The site on this putative bacterial pterin-4-alpha-carbinolamine dehydratase posed a problem of mixed chemistry. Small and aromatic side chains on its helices lay among charged groups and loop backbone, so a binder had to cover nonpolar surface while compensating any polar atoms it removed from water.

Target sequence: MSIIEAGLAVADLEGWVPAEDGKSISKSFEFEDFKQAWAFMSACADKAEEMDHHPNWSNVYNVVDVALMTHDAGGVTEKDMKLARYMNEVSG

Starting nanobody (VHH): QVQLVESGGGLVQAGGSLRLSCAASGFTLSSYVMAWFRRAPGKEREFVAAILSSVDTEYYTDSVKGRFTISRDHAKNTVSLQMNSLRPEDTAVYYCARKLGIRNPRDESTYDYWGQGTRVTVSA

Predicted complex (target, then binder):
Amino acid sequence: MSIIEAGLAVADLEGWVPAEDGKSISKSFEFEDFKQAWAFMSACADKAEEMDHHPNWSNVYNVVDVALMTHDAGGVTEKDMKLARYMNEVSG
Amino acid sequence: QVQLVESGGGLVQAGGSLRLSCAASGFTLSSYVMAWFRRAPGKEREFVAAILSSVDTEYYTDSVKGRFTISRDHAKNTVSLQMNSLRPEDTAVYYCARKLGIRNPRDESTYDYWGQGTRVTVSA
């Protein structure tokens, strides 16, 4: 599993930004209310478990903040890309 | 290939009940928003109800709140609309629809697949 330069990774990921150290990507998702934020997290949790690849994330009311990296690789990998694409799809 | 097939429409007297069903094929419901829209004679299609399938959160248009219930059966891959206390103004063709994203469940333009519709006629 190859590390992807974070700036290149986000080029195809709407709204995702690279960390300054290039080792992670992040996005903040804002919804209408907590129920929508929770529906988003619940769908993403199922996907994360299916992939055995889990986000570093937090939720305050209608906002979900997400950071993705692959700790064993020390950077962004295709697993992070796949989960980020899924999160974008579910949030739409 | 994604398909949505509605059933359960028919003629019923005011005050009666009907249960509509939407059989989904080509995808599983779990991460999609599923909705019912309706088109009354001479009118534009309007939002009726939606369900966020990941958590079963429900949305309704005001005129059906307390009378209609949207639900899903994950094992059968179906979405249902239980319609109680029917009124003549509920007369319409009812459509099942699907969208990927969670936002704007009431906005018909965000839905990517539609069924053929099932007709409901409520007589006075």
């Amino acid at each position: 599993m190859s590390i992807i330069e974070a700036g290149l990774a986000v080029a195809d990921l709407e709204g995702w930004v690279p960390a300054e150290d290039g080792k992670s990507i992040s996005k903040s998702f804002e919804f209408e209310d907590f129920k929508q934020a929770w529906a988003f997290m619940s769908a993403c949790a199922d996907k994360a478990e299916e992939m055995d690849h889990h986000p570093n994330w937090s939720n305050v009311y209608n906002v979900v903040d997400v950071a993705l990296m692959t700790h064993d690789a020390g950077g962004v990998t295709e697993k992070d890309m796949k989960l980020a694409r899924y999160m974008n799809e579910v949030s739409g | 290939q994604v398909q949505l097939v509605e059933s359960g429409g028919g003629l019923v007297q005011a005050g009666g009940s009907l249960r509509l069903s939407c059989a989904a094929s080509g995808f599983t419901l779990s991460s999609y928003v599923m909705a019912w829209f309706r088109r009354a004679p001479g009118k534009e299609r309007e939002f009726v109800a939606a369900i966020l399938s990941s958590v079963d959160t429900e949305y309704y248009t005001d005129s059906v709140k307390g009378r209609f219930t949207i639900s899903r059966d994950h094992a059968k891959n179906t979405v249902s609309l239980q319609m109680n206390s029917l009124r003549p103004e509920d007369t319409a063709v009812y459509y099942c629809a699907r969208k990927l994203g969670i936002r704007n469940p009431r906005d018909e333009s965000t839905y990517d697949y539609w069924g053929q519709g099932t007709r409901v006629t409520v007589s006075a």

All structures and effects on binding were computed rather than measured, each verdict reflecting how a predicted interface was judged. Every step was made from, and compared with, the baseline, meaning the best design up to that point. Residues were numbered sequentially along each chain, not by an antibody scheme.

## Step 1: Leucine at 101

The G101L mutant was predicted to bind less avidly than the baseline. In CDR3, Gly101 had only grazed the target's Glu89, Val90 and Gly92, and with leucine there the nanobody could not be placed reliably. The position may have lacked room for a side chain.

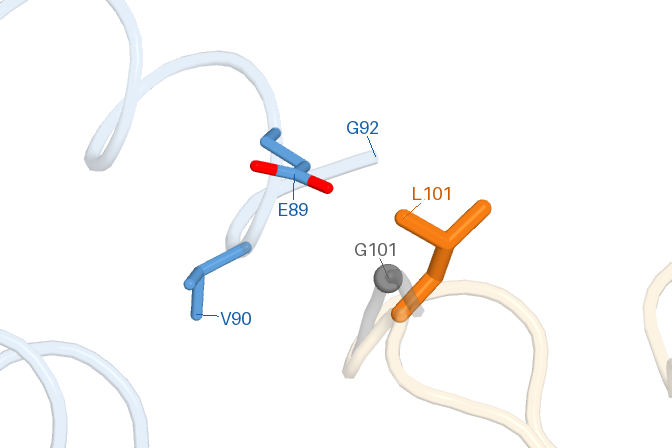
G101L near target Glu89, Val90 and Gly92, with the old residue in gray, the new one in orange and the target's residues in blue. Throughout, dashed lines are the polar contacts of just the one model drawn; the text follows the consensus of the predictions, so the two can differ.

## Step 2: Arginine at 101

For G101R, the computed verdict on binding was unfavorable. Arginine might have paired with the target's nearby Glu89, but no dependable binding mode emerged. Since nonpolar and charged replacements both failed, glycine's small size or backbone freedom probably mattered, and Gly101 stayed.

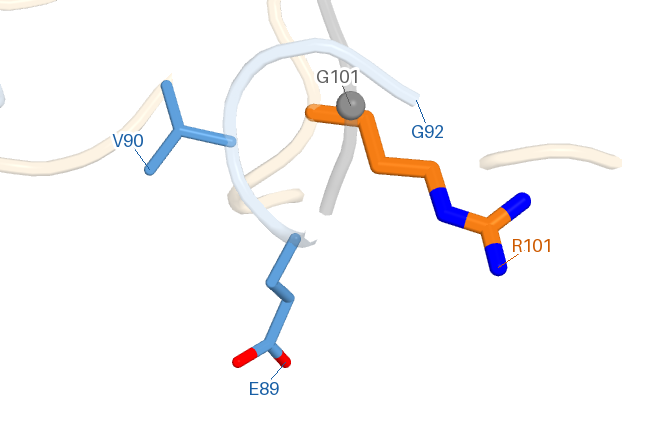
G101R beside target Glu89, Val90 and Gly92.

## Step 3: Positions 54, 55, 57 and 103

Next came S54F, V55F, T57Q and R103V, which together tended to worsen predicted binding. The original CDR2 residues had lain along the target helix from Lys35 to Ala43, while Arg103 in CDR3 had hydrogen-bonded to the backbone of target Glu30 and Ser91. Crowding by the phenylalanines or loss of arginine's bonds could have been responsible, but the mutant complex was uncertain and no single cause could be assigned.

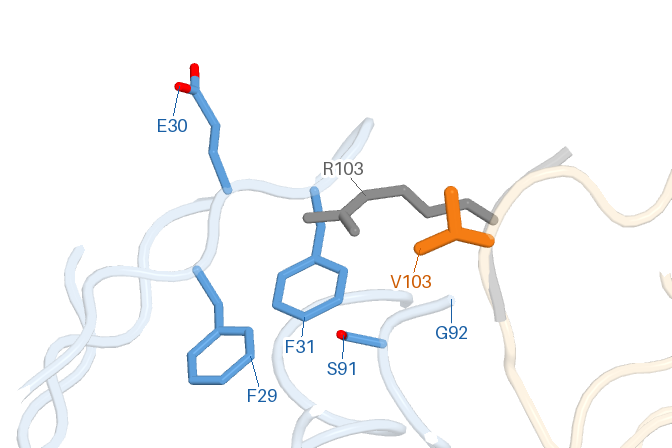
R103V with target Phe29, Glu30, Phe31, Ser91 and Gly92.

## Step 4: Positions 52, 57, 102 and 103

When L52S, T57W, I102L and R103Y were combined, the expected consequence was weaker binding. The binder's Leu52 and Thr57 had rested against target Ala39 and Lys35, respectively, while Ile102 and Arg103 had held the end of the target chain. Altering both regions left no credible docked arrangement, and the set was discarded.

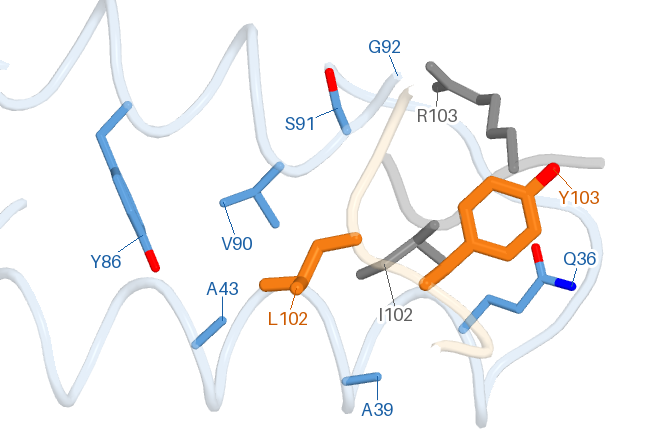
I102L and R103Y among target Gln36, Ala39, Tyr86, Val90 and Gly92.

## Step 5: Leucine at 102

Under I102L alone, predicted affinity went down. Ile102 had nestled among the target's Gln36, Ala39, Phe40 and Val90, its backbone hydrogen-bonded to those of Val90 and Gly92. Leucine is equally large, yet gave no trustworthy complex. Branching at the beta carbon, which favors an extended backbone, may have been what it lacked.

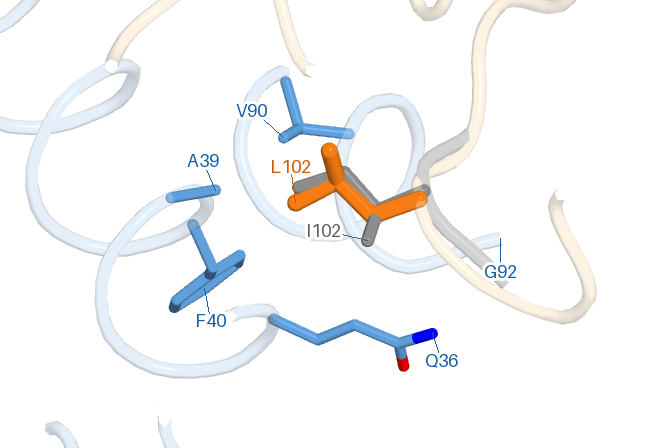
I102L with target Gln36, Ala39, Phe40, Val90 and Gly92.

## Step 6: Tyrosine at 103

The R103Y mutant was expected to bind less tightly than the baseline, still the starting design. Besides its hydrogen bonds, Arg103 had lain against the target's Phe31, Ser91 and Gly92. With tyrosine the binding geometry was unresolved, plausibly because a rigid phenol could not reach backbone carbonyls as arginine's flexible, donor-rich side chain could.

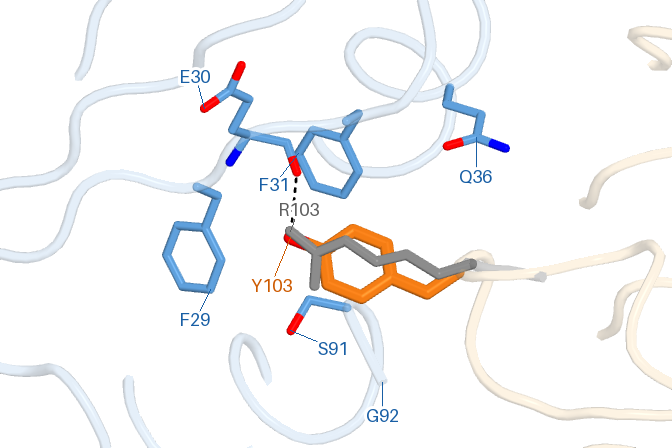
R103Y near target Glu30, Phe31, Gln36, Ser91 and Gly92.

## Step 7: Arginine at 30

For S30R, the predicted verdict on binding was favorable. Ser30 in CDR1 had made no lasting contact, whereas arginine reached the target's Asp46, lay against it and formed a salt bridge. Length and positive charge apparently put an idle position to use, and the mutation entered the baseline.

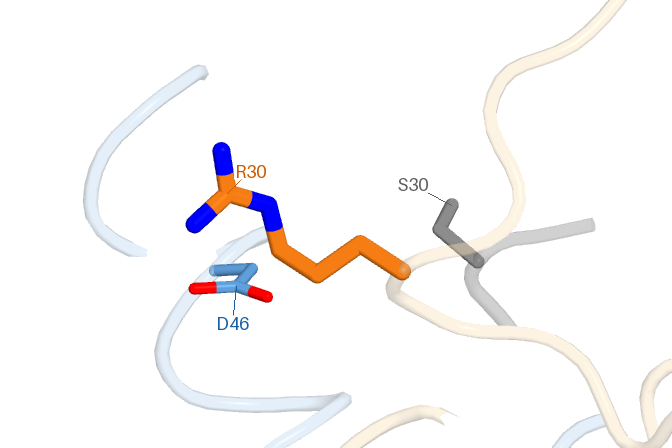
S30R and target Asp46.

## Step 8: Arginine at 100

Then came L100R, which tended to improve modelled binding and was kept. Leu100 in CDR3 had touched the target's Glu89 and Val90; arginine gave up Val90 but stayed against Glu89 and added a salt bridge, presumably a better match for that acid. Elsewhere, the binder's Leu52 gained contact with target Gln36, and its Arg30 ceased packing against Asp46.

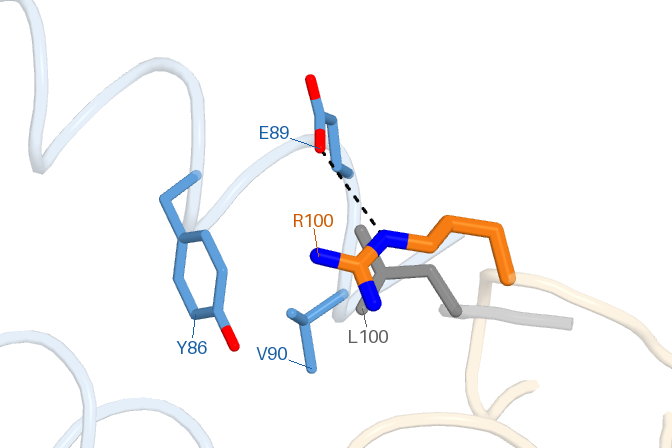
L100R with target Tyr86, Glu89 and Val90.

## Step 9: Threonine at 55

The computed consequence of V55T was stronger binding, and it was carried forward. Threonine, similar to valine in shape, covered the same target residues, Trp38 and Ala39, so local contacts did not explain the gain. Farther away, the binder's Tyr59 gained a hydrogen bond to target Asp33 and its Arg106 a salt bridge to Glu32, while its Ser54 lost a bond to the Ala39 backbone.

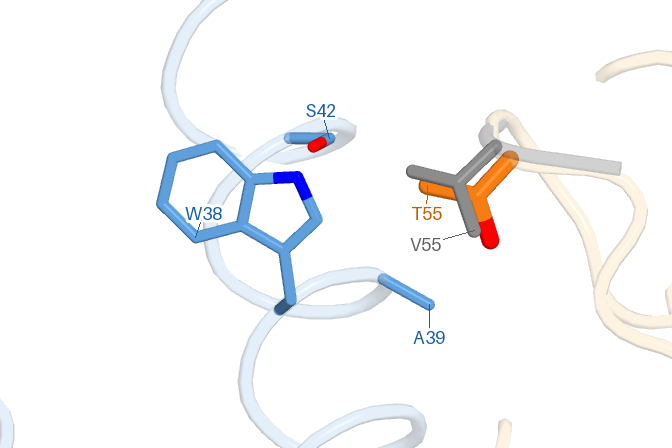
V55T against target Trp38, Ala39 and Ser42.

## Step 10: Serine at 55

Under T55S, predicted affinity fell sharply. Serine still met the target's Ala39 but no longer reached Trp38, and new polar links from the binder's Arg30 and Ser54 to target Asp46 did not compensate. The methyl branch shared by valine and threonine therefore seemed important, and Thr55 remained.

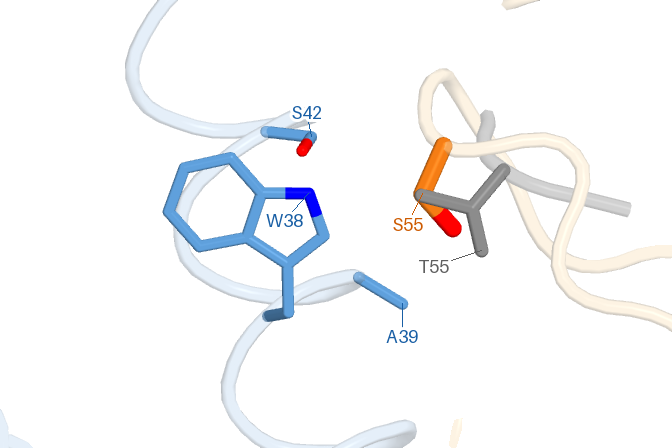
T55S against target Trp38, Ala39 and Ser42.

## Step 11: Positions 53, 54, 102 and 104

The mutant carrying S53V, S54I, I102V and N104R was predicted to bind more avidly than the baseline, and replaced it. Val53 made no stable contact, and Ile54 lay on target Ala39 and Ser42, where serine had met Ser42 and Ala43. Val102, beta-branched like isoleucine, packed less widely but still touched target Phe31 and Ala39, kept the backbone bonds to Val90 and Gly92, and added one to Gln36. Position 104, previously unengaged, bonded through its backbone to target Glu32.

The binder's Arg30 also regained its salt bridge to Asp46, while Tyr59 and Arg106 lost their links to target Asp33 and Glu32. No single mutation could be credited.

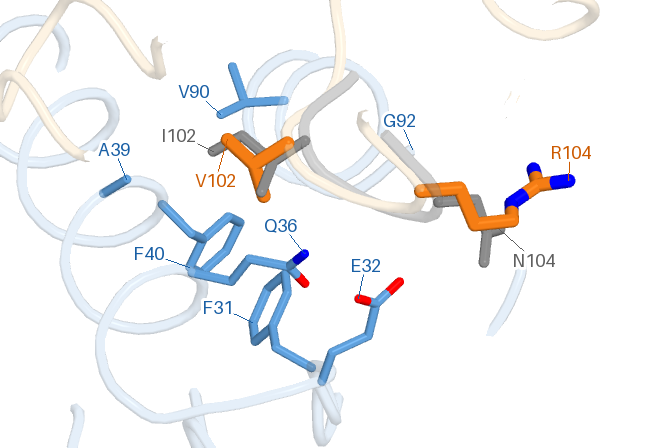
I102V and N104R with target Phe31, Glu32, Gln36, Ala39, Val90 and Gly92.

## Step 12: Valine at 54

For I54V, the computed verdict on binding was neutral. Valine touched the target's Ala39 and Ser42 just as isoleucine had, suggesting that the extra carbon contributed little. The baseline kept Ile54.

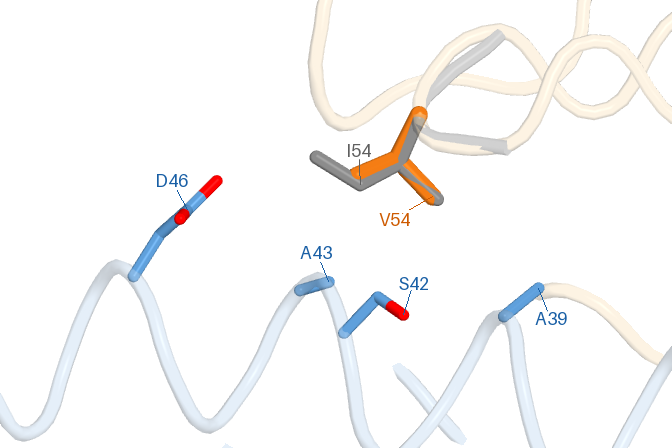
I54V beside target Ala39, Ser42, Ala43 and Asp46.

## Step 13: Tryptophan at 57

This step introduced T57W, which worsened predicted binding greatly. Tryptophan retained threonine's contact with target Lys35 and extended to Ala39. However, the binder's Leu52 lost target Gln36, and its Ile54 shifted from Ala39 and Ser42 to Asp46. The bulky ring appeared to displace its CDR2 neighbors along the helix.

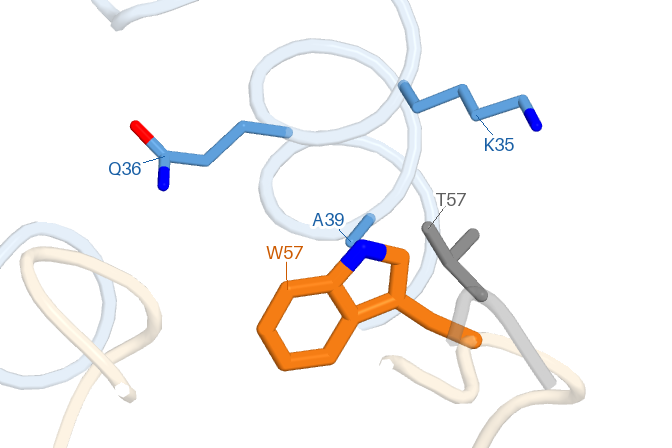
T57W with target Lys35, Gln36 and Ala39.

## Step 14: Histidine at 59

The expected consequence of Y59H was poorer binding. In the baseline, Tyr59 only brushed the target's Asp33 and Gln36, and histidine made no persistent contact. The shorter side chain probably could not span a gap that tyrosine had bridged by hydrogen bonding in earlier designs.

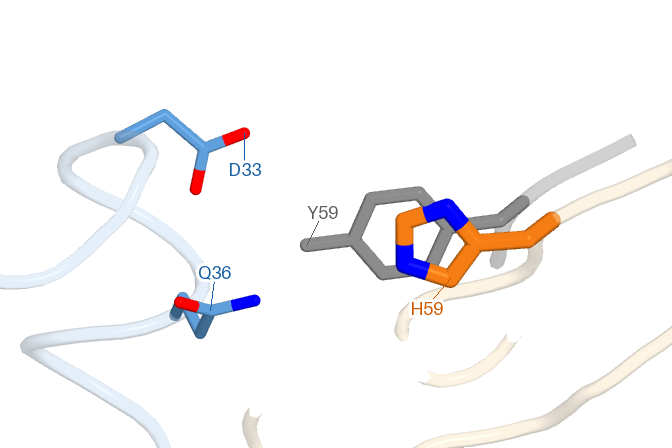
Y59H near target Asp33 and Gln36.

## Step 15: Positions 55, 59, 100 and 103

Under T55E, Y59W, R100H and R103D, modelled affinity dropped steeply, and the complex lacked a well-defined arrangement. The set removed the arginines that had engaged target Glu89 and the backbone of Glu30 and Ser91, and put a charge where Thr55 had met target Trp38. Repulsion from an already acidic site was a plausible cause, although the individual effects were inseparable.

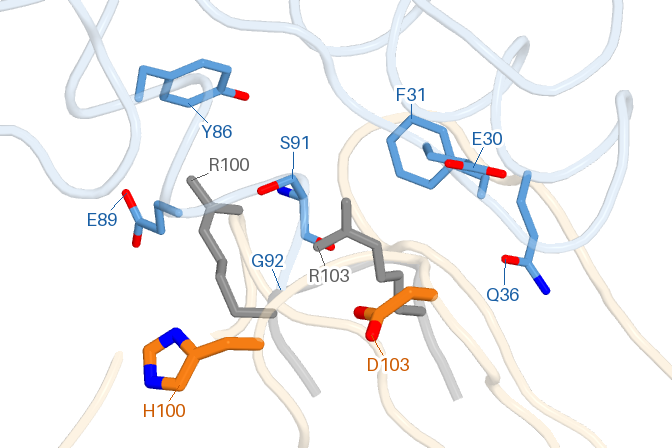
R103D and R100H with target Glu30, Phe31, Glu89, Ser91 and Gly92.

## Step 16: Serine at 57

The T57S mutant was predicted to bind more tightly than the baseline and was retained. Serine preserved the contact with target Lys35, which now also met the binder's Leu52 and hydrogen-bonded to the backbone of its Glu58. Tyr59 recovered its bond to target Asp33. Removing a methyl group may have let CDR2 settle closer, consistent with the penalty for tryptophan here.

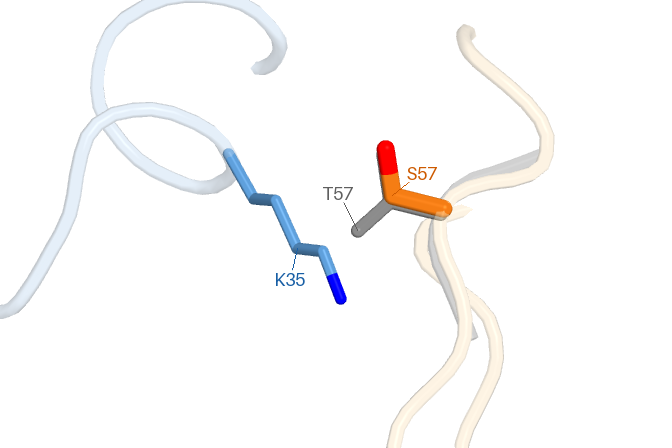
T57S and target Lys35.

## What the predictions favored

The best design combined S30R, S53V, S54I, V55T, T57S, L100R, I102V and N104R. Its interface was modelled with confidence, and it was predicted to bind far better than the starting nanobody.

Final sequence: QVQLVESGGGLVQAGGSLRLSCAASGFTLRSYVMAWFRRAPGKEREFVAAILVITDSEYYTDSVKGRFTISRDHAKNTVSLQMNSLRPEDTAVYYCARKRGVRRPRDESTYDYWGQGTRVTVSA

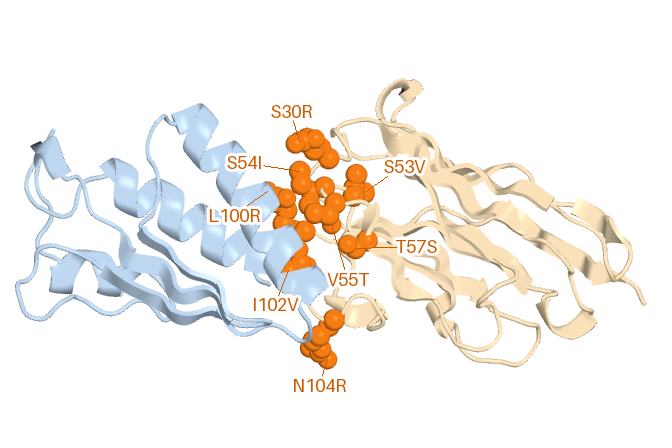
The final complex, with the target in pale blue, the binder in pale orange and side chains that differ from the start as orange spheres.

The predictions favored a CDR3 that paired its backbone with the target's Val90 and Gly92, using glycine at 101, a beta-branched nonpolar residue at 102 and arginine at 103. Arginines at binder positions 30 and 100 complemented target Asp46 and Glu89. In CDR2, where Leu52 lay along the target helix, the preferred design had threonine at 55 against target Trp38, a small serine at 57 beside Lys35 and tyrosine at 59 reaching Asp33, with isoleucine or valine serving about equally at 54. The predictions disfavored bulk at 57 or 101, leucine at 102, tyrosine at 103, trimming of 55 or 59 and, more tentatively, added negative charge.